The target is a DUF4329 domain-containing protein from Hyphomicrobiales.

Target sequence: MKYAHKLLLYFYSSIVLGLSSCEANETQYSPKADDVSVLAKLVLEQVQASAIKENIEYCGYITQDPRGDLKIVGPAKGTTFDCRTPLVYAPDKIVASFHDHGALDPRVLTEMPSTTDFDAVQVDRADAYIGTPGGRLWHVDWKKQIARIICGPENCLLKQSPLSPETHEELPPKLSRTDVEAIEKRSNKSNRR

Starting binder sequence: MDDDEIRARGWLRNADDERVYVTIRIRRIDDDDDDDLLQVILVDEDGNRSTFVESLDSKRLKS

The two are predicted to dock like this:
Amino acid sequence: MKYAHKLLLYFYSSIVLGLSSCEANETQYSPKADDVSVLAKLVLEQVQASAIKENIEYCGYITQDPRGDLKIVGPAKGTTFDCRTPLVYAPDKIVASFHDHGALDPRVLTEMPSTTDFDAVQVDRADAYIGTPGGRLWHVDWKKQIARIICGPENCLLKQSPLSPETHEELPPKLSRTDVEAIEKRSNKSNRR
Amino acid sequence: MDDDEIRARGWLRNADDERVYVTIRIRRIDDDDDDDLLQVILVDEDGNRSTFVESLDSKRLKS
């Protein structure tokens, strides 16, 4: 029975392709954003507990091969302050990056993307997905320079415990690069006291 | 290959913190509630399967 079904499908494919001059296999090599988002969430979920416990960043890429198949590259284990992404070799291309912000640190804005994160997506020419210890998952659009919460802080990534007042603060669900710059400036002045 | 199915692969960690290589399939679920639900199927090299559903706010990604 299996061989009969396999042969039937094969014959149908040959006949259909031969009779219709459909070149509609101009497949979009741009994967759907929500597929990429699911992959990014999947890998960031796996490293969240370790990132919080050790106060380190994990990072990597989601890439696409010439056939259109996606691949998770990494996660690479970084340090508290940075993470060196793995190399991506042609002909694979970078679709998106991902990293997390480790553990809560009251000296920095851990719960949102930084202006450095906005710079990095410009360098990569690819969007980024950023996990935070407060349980948020951010998407950063490299062209529009806009960050959006796509999951959390509830029912998304594992939250660090105990939370600080900064993790309970309601963040806007959308932040432009300019918004982030302004928040960073206000926070620096407040923290200097 | 269906237009509604995406294939991905990579190294993930299992419950024992061991790296396992998985194939990842993502399918859209037709839901009468207009939800953006995605079925995710993980298959390791031994054929062990894990299936779950993701619900991300994809409206924020389309704008």
């Amino acid at each position: 029975m299996k061989y009969a079904h396999k042969l039937l499908l094969y014959f149908y494919s040959s006949i259909v392709l031969g009779l219709s001059s459909c070149e509609a296999n101009e497949t979009q090599y741009s994967p759907k954003a929500d597929d990429v988002s699911v992959l990014a969430k999947l890998v960031l979920e796996q490293v969240q507990a370790s990132a919080i416990k050790e106060n380190i960043e994990y990072c990597g890429y989601i890439t696409q091969d010439p056939r259109g198949d996606l691949k998770i590259v990494g996660p690479a284990k970084g340090t508290t302050f940075d993470c060196r992404t793995p190399l991506v070799y042609a002909p694979d291309k970078i679709v998106a990056s991902f990293h997390d912000h480790g553990a809560l640190d009251p000296r920095v804005l851990t719960e949102m993307p930084s202006t450095t994160d906005f710079d990095a997506v410009q360098v990569d020419r690819a969007d980024a997905y950023i996990g935070t210890p407060g349980g948020r998952l951010w998407h950063v659009d490299w062209k529009k320079q806009i960050a959006r919460i796509i999951c959390g802080p509830e029912n998304c990534l594992l939250k660090q415990s105990p939370l600080s007042p900064e993790t309970h603060e309601e963040l806007p669900p959308k932040l432009s690069r300019t918004d982030v710059e302004a928040i960073e400036k206000r926070s620096n002045k407040s923290n200097r006291r | 290959m269906d237009d509604d199915e995406i294939r991905a692969r990579g190294w993930l960690r299992n419950a024992d913190d061991e790296r396992v290589y998985v194939t990842i399939r993502i399918r859209r679920i037709d839901d009468d509630d207009d939800d953006d639900l995605l079925q995710v199927i993980l298959v390791d090299e031994d054929g062990n399967r894990s299936t779950f559903v993701e619900s991300l706010d994809s409206k924020r990604l389309k704008s």

The structures and binding effects described here, however plausible, were computed rather than measured.

## Variant 1: Ile6 and Arg60

The starting binder was the first template, meaning the best design so far. Two mutations went in: isoleucine 6 to phenylalanine and arginine 60 to glutamate. Ile6, in the first strand, had rested against the target's Asp35 and Leu70, while the helical Arg60 had made backbone hydrogen bonds with target Arg148 and Ile149.

Relative to the template, the pair was likely detrimental to binding. Phe6 traded target Leu70 for Lys32, and Glu60 formed a salt bridge with Arg148. The binder shifted and its Leu61 lost target Ile150, but neither mutation could be blamed individually.

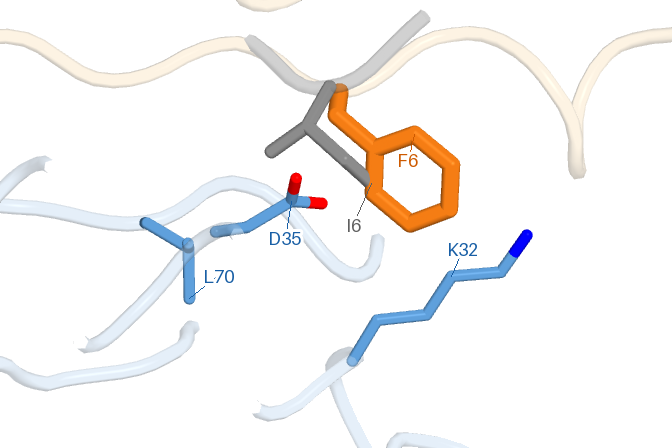
Isoleucine 6 to phenylalanine near Lys32, Asp35 and Leu70, with the old side chain gray, the new one orange and target residues blue. The close-ups each come from a single predicted structure, whose polar contacts are dashed; the text follows the consensus of the predictions, so the two can differ.

## Variant 2: Ala8

Alanine 8, in the first strand, was mutated to isoleucine. Its methyl group had nestled against the target's Leu39 and Leu70.

Predicted affinity turned out much lower, and the binder could not be placed reliably. Isoleucine matches leucines chemically, so the likely problem was a lack of room.

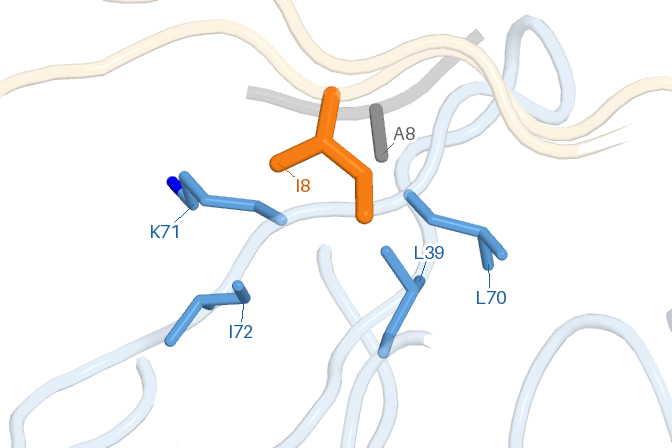
Alanine 8 to isoleucine, overlaid on the template pose near target Leu39 and Leu70.

## Variant 3: Glu54

Next came glutamate 54 to histidine, in the fourth strand. Glu54 had touched target Val38 and formed a salt bridge with Lys41, though it also lay near the like-charged Glu45.

The modelled complex showed impaired binding, with no dependable pose. A mostly neutral histidine cannot replace the charge pairing with Lys41, which may have mattered more than relieving repulsion from Glu45.

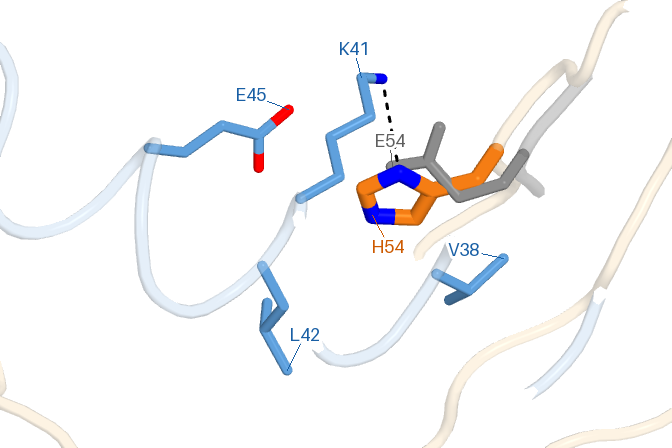
Histidine replacing glutamate 54 beside target Val38, Lys41 and Glu45.

## Variant 4: Asp57 and Ser63

This variant combined aspartate 57 to phenylalanine with serine 63 to glutamine. Asp57, in the binder's helix, had only grazed target Ile150, and the terminal Ser63 had made a backbone hydrogen bond with Lys144.

The pair was predicted to benefit binding and became the template. Phe57 reached across target Ser37, Val38, Lys41, Ile150 and Cys151, taking over the first two from binder Leu56. Gln63 made a backbone hydrogen bond with target Arg148. Covering a largely nonpolar patch with a ring seemed a plausible gain, though this variant alone could not divide the credit.

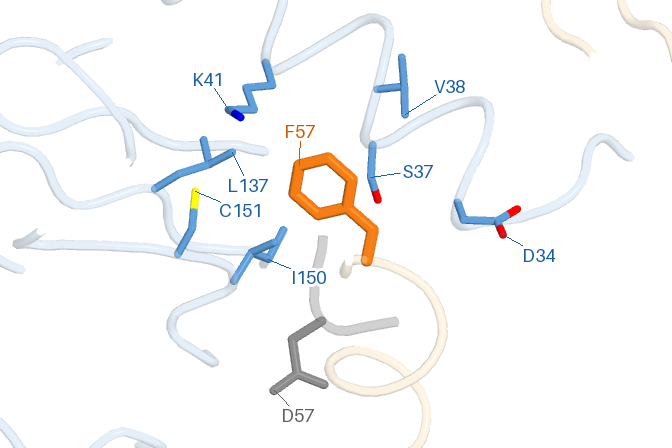
Aspartate 57 to phenylalanine among target Ser37, Val38, Lys41, Ile150 and Cys151.

## Variant 5: Ile24

In the second strand, isoleucine 24 became phenylalanine. Ile24 had leaned on the target's Leu39.

Computed affinity fell sharply, and no trustworthy pose emerged. The larger, rigid ring probably did not fit between the binder's sheet and the target's helix.

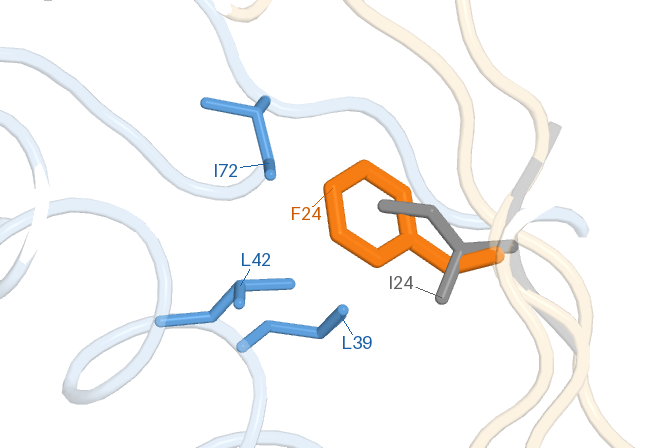
Isoleucine 24 to phenylalanine, overlaid on the template pose near target Leu39 and Leu42.

## Variant 6: Leu38

The binder's leucine 38, a third-strand residue touching target Asp34, was shortened to valine.

The complex showed essentially unchanged binding in the prediction, so the template stayed. The valine touched the target's own Val38 instead, and a few contacts changed elsewhere. This position apparently tolerated either aliphatic side chain.

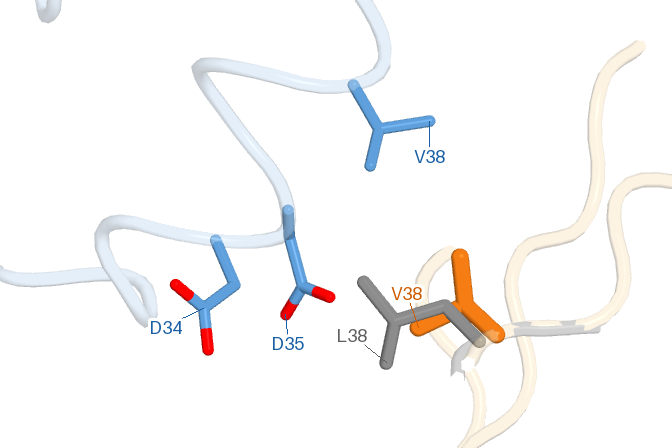
Binder leucine 38 to valine beside target Asp34 and Val38.

## Variant 7: Ala8

Alanine 8, still seated against target Leu39 and Leu70, was mutated to tryptophan.

This was likely highly detrimental to binding, and the binder again lacked a reliable placement. A big side chain here could pry the first strand away from the target, straining the backbone hydrogen bonds on either side.

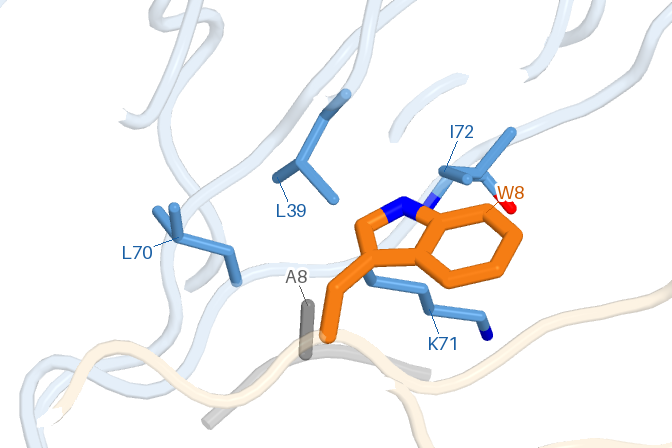
Alanine 8 to tryptophan, overlaid on the template pose near target Leu39, Leu70 and Ile72.

## Variant 8: Arg7 and Ile26

Arginine 7 to lysine was paired with isoleucine 26 to valine. Arg7 had formed a salt bridge with target Asp69 and a backbone hydrogen bond with Leu70. Ile26, in the second strand, had touched target Asp35 and Leu39.

Predicted affinity came out lower. Lys7 kept the backbone bond but lost the salt bridge, and Val26 no longer reached Leu39. Both replacements have less reach, so either or both could have been responsible.

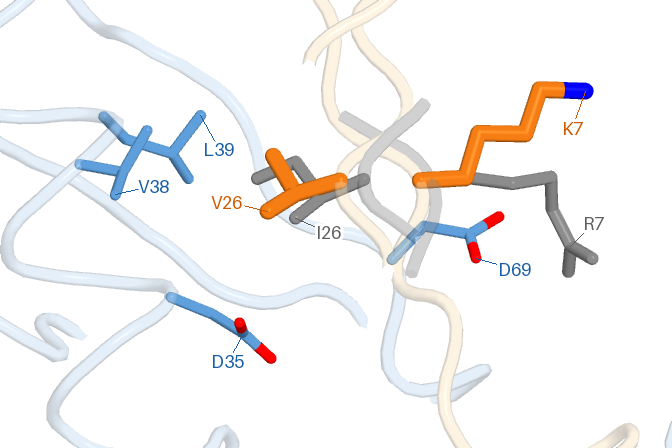
Arginine 7 to lysine and isoleucine 26 to valine near target Asp35, Leu39 and Asp69.

## Variant 9: Phe57 and Leu61

Two helix mutations followed, phenylalanine 57 to tyrosine and leucine 61 to glycine. Phe57 had covered the target patch around Val38 and Ile150, and Leu61 had touched His139.

The modelled complex showed severely impaired binding. The pose moved, and Tyr57 hydrogen-bonded to target Asp34, keeping only Ile150 from the old patch. Gly61 made no lasting contact. Lost packing at either site may have contributed, as may glycine's tendency to destabilize helices.

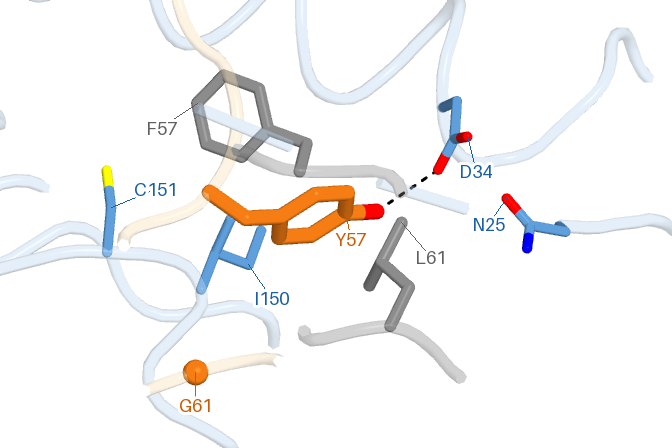
Phenylalanine 57 to tyrosine and leucine 61 to glycine, with the template overlaid on the new pose, near target Asp34, Ile150 and Cys151.

## Variant 10: Phe57

Phenylalanine 57 was returned to aspartate, with Gln63 retained. The ring had contacted target Ser37, Val38, Lys41, Ile150 and Cys151.

The reversal was predicted to be detrimental to binding. Asp57 just brushed Ile150, and binder Leu56 resumed its contacts with target Ser37 and Val38. This isolated the value of Phe57, which probably lay in burying surface that a short, charged side chain could not.

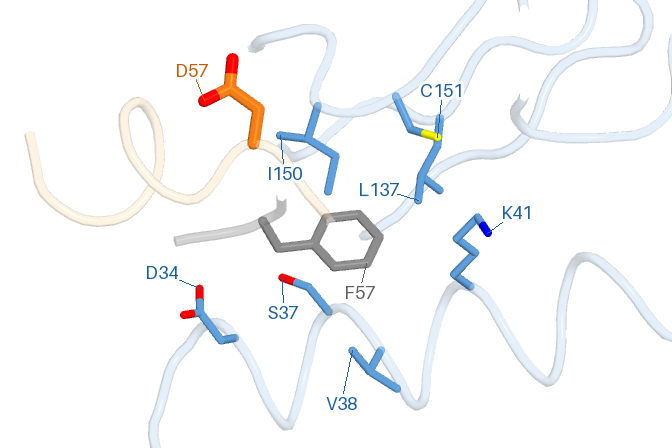
Phenylalanine 57 to aspartate among target Ser37, Val38, Lys41, Ile150 and Cys151.

## Variant 11: Ala8

Alanine 8 was mutated to asparagine, putting an amide where the methyl had met target Leu39 and Leu70.

Computed affinity turned out far lower, without a convincing pose. Aliphatic, aromatic and polar replacements had now fared alike. All were larger than alanine, which pointed to size as the shared constraint.

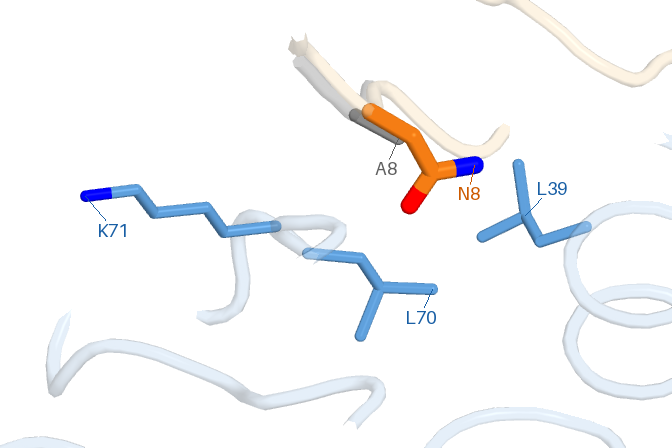
Alanine 8 to asparagine, overlaid on the template pose near target Leu39 and Leu70.

## Variant 12: Leu61

Leucine 61, the helix residue resting on target His139, was trimmed to alanine.

The complex showed weaker predicted binding. Like glycine before it, alanine had no stable contact with the target. Since alanine suits helices well, the loss of leucine's nonpolar reach was the likelier cause.

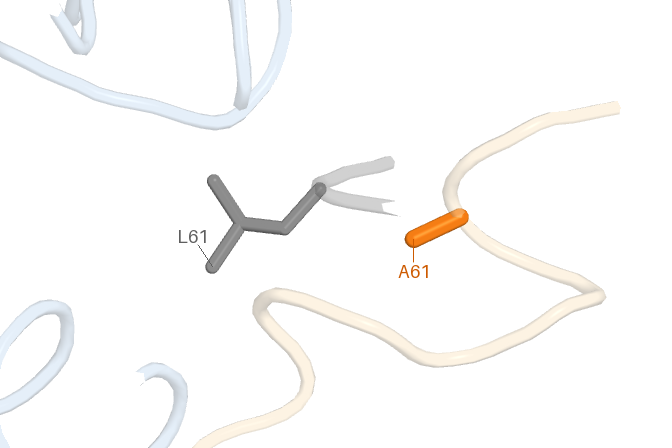
Leucine 61 to alanine, with the template overlaid on the new pose and no target residue close enough to draw.

## Variant 13: Gln63

At the binder's tip, glutamine 63 became tryptophan. Gln63 had made a backbone hydrogen bond with target Arg148.

The mutation was likely neutral for binding and was not kept. Trp63 found no lasting partner, and Phe57 lost some packing. The terminal hydrogen bond therefore seemed to contribute little.

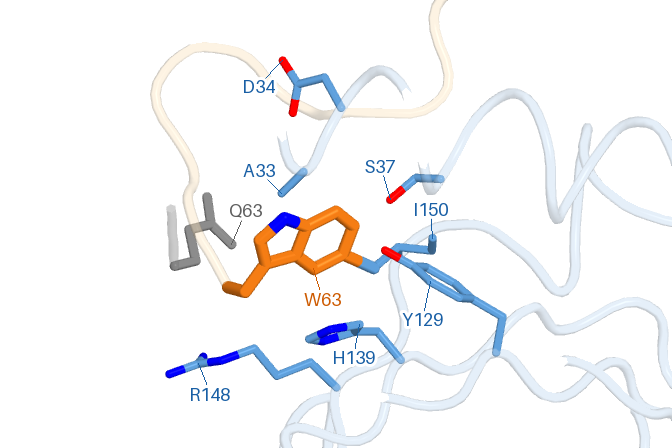
Glutamine 63 to tryptophan, with the template overlaid on the new pose, near target His139, Arg148 and Ile150.

## Variant 14: Arg9

Arginine 9, in the first strand, was mutated to lysine. Arg9 had formed a salt bridge with target Asp65, touched Lys71 and paired its backbone with Leu70 and Ile72.

Modelled affinity dropped. The backbone pairing survived, but the pose shifted and Lys9 lay near target Arg67, having lost Asp65 and Lys71. A positive charge beside Arg67 with no compensating salt bridge may have been the problem.

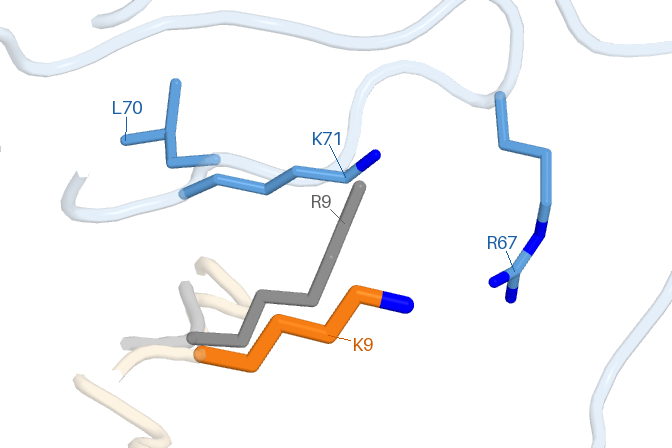
Arginine 9 to lysine, with the template overlaid on the new pose, near target Arg67, Leu70 and Lys71.

## Variant 15: Ile6

Isoleucine 6, lying against target Asp35 and Leu70, was changed to threonine.

The complex showed improved binding in the prediction, and this variant became the template. Thr6 kept both contacts and added a hydrogen bond to Asp35, although a few contacts were lost elsewhere. Threonine keeps the branched shape that strands favor, and its hydroxyl probably suited the neighboring carboxylate better than hydrocarbon had.

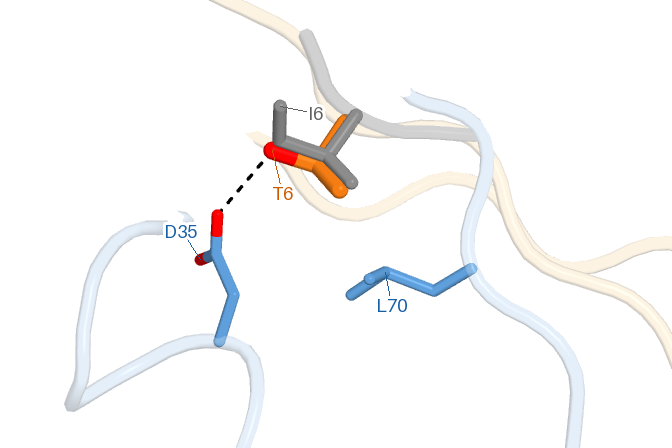
Isoleucine 6 to threonine beside target Asp35 and Leu70.

## Variant 16: Phe52

In the fourth strand, phenylalanine 52 was mutated to proline. Its ring had rested on target Leu42.

This was expected to be detrimental to binding. Pro52 held no contact, the pose shifted, and binder Thr6 lost target Leu70. Besides removing the ring, proline may have distorted the sheet, since it lacks a backbone amide hydrogen.

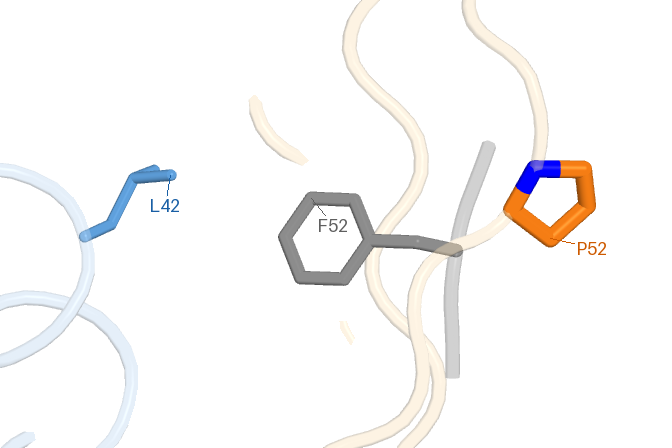
Phenylalanine 52 to proline next to target Leu42.

## Variant 17: Val53

Valine 53, also in the fourth strand, became lysine. It had made no consistent contact with the target.

Predicted affinity turned out higher, and the mutation joined the template. Lys53 did not engage the target either, but Phe57 regained target Val38 and Lys41 and added a backbone hydrogen bond with Asp34. The effect was presumably indirect, and the contacts did not reveal how it arose.

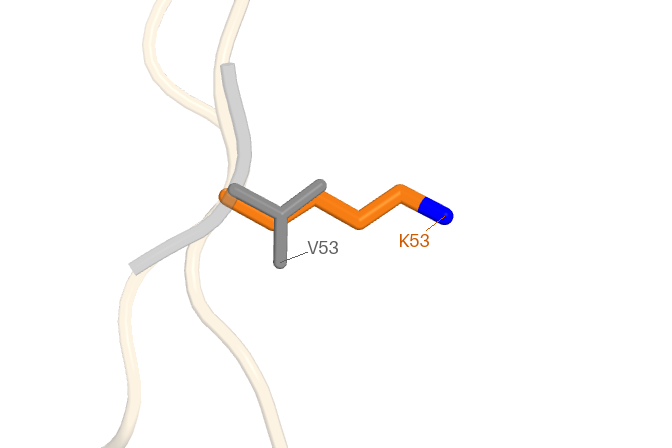
Valine 53 to lysine, with no target residue close enough to draw.

## Variant 18: Arg9

Arginine 9 was mutated to serine. In this template it had bridged to target Asp65, touched Lys71, sat near Arg67 and bonded through its backbone to Leu70 and Ile72.

The modelled complex showed about the same binding, so arginine stayed. Ser9 kept only the backbone bonds, suggesting that the salt bridge was dispensable. Unlike lysine, serine gave up the attraction to Asp65 without leaving a positive charge beside Arg67.

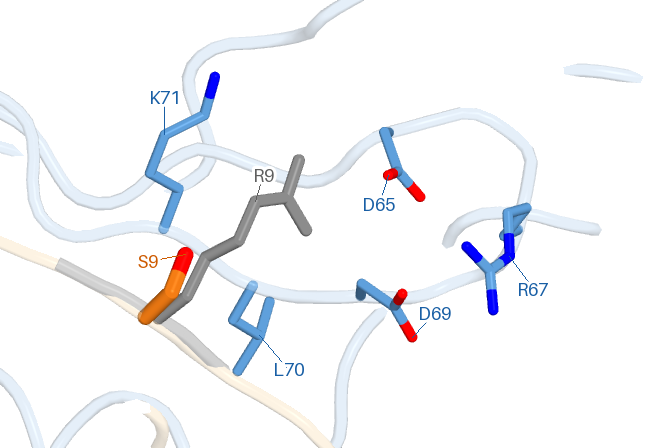
Arginine 9 to serine near target Asp65, Arg67, Leu70 and Lys71.

## What this target wants

The best design was variant 17, carrying Thr6, Lys53, Phe57 and Gln63. It was predicted to bind far better than the starting binder, with a confidently modelled interface.

Final binder sequence: MDDDETRARGWLRNADDERVYVTIRIRRIDDDDDDDLLQVILVDEDGNRSTFKESLFSKRLKQ

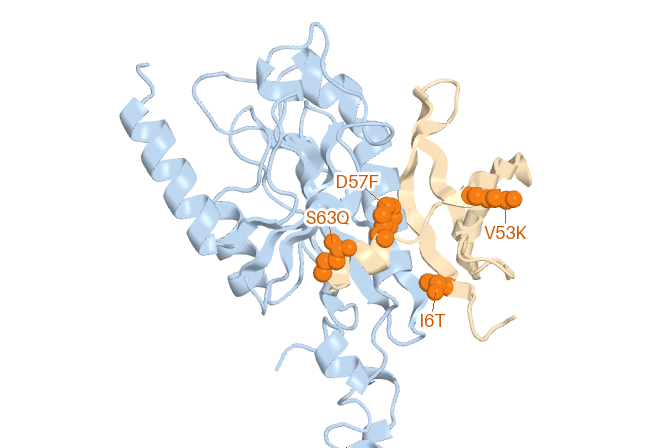
The final complex, with the target pale blue, the binder pale orange and the side chains that differ from the start as orange spheres.

The predictions favor a first strand that pairs its backbone, at binder positions 7 and 9, with target Leu70 and Ile72. Position 8 needs to stay as small as alanine, and threonine at 6 offers a hydrogen bond to target Asp35. Position 9 accepts arginine or serine more readily than lysine.

Against the target's helix, the models favor keeping binder Ile24 on Leu39, Phe52 on Leu42 and Glu54 paired with Lys41. Binder Arg7 and Ile26 are worth retaining, though they were only tested together. In the binder's helix, position 57 wants phenylalanine over the target's Val38, Ile150 and Cys151, and position 61 wants leucine's reach toward His139. Lysine is favored at 53 for unclear reasons, while binder positions 38 and 63 look more forgiving.

The predictions argue against added bulk at binder positions 8 and 24, proline at 52, loss of the negative charge at 54, and small side chains at 57 and 61.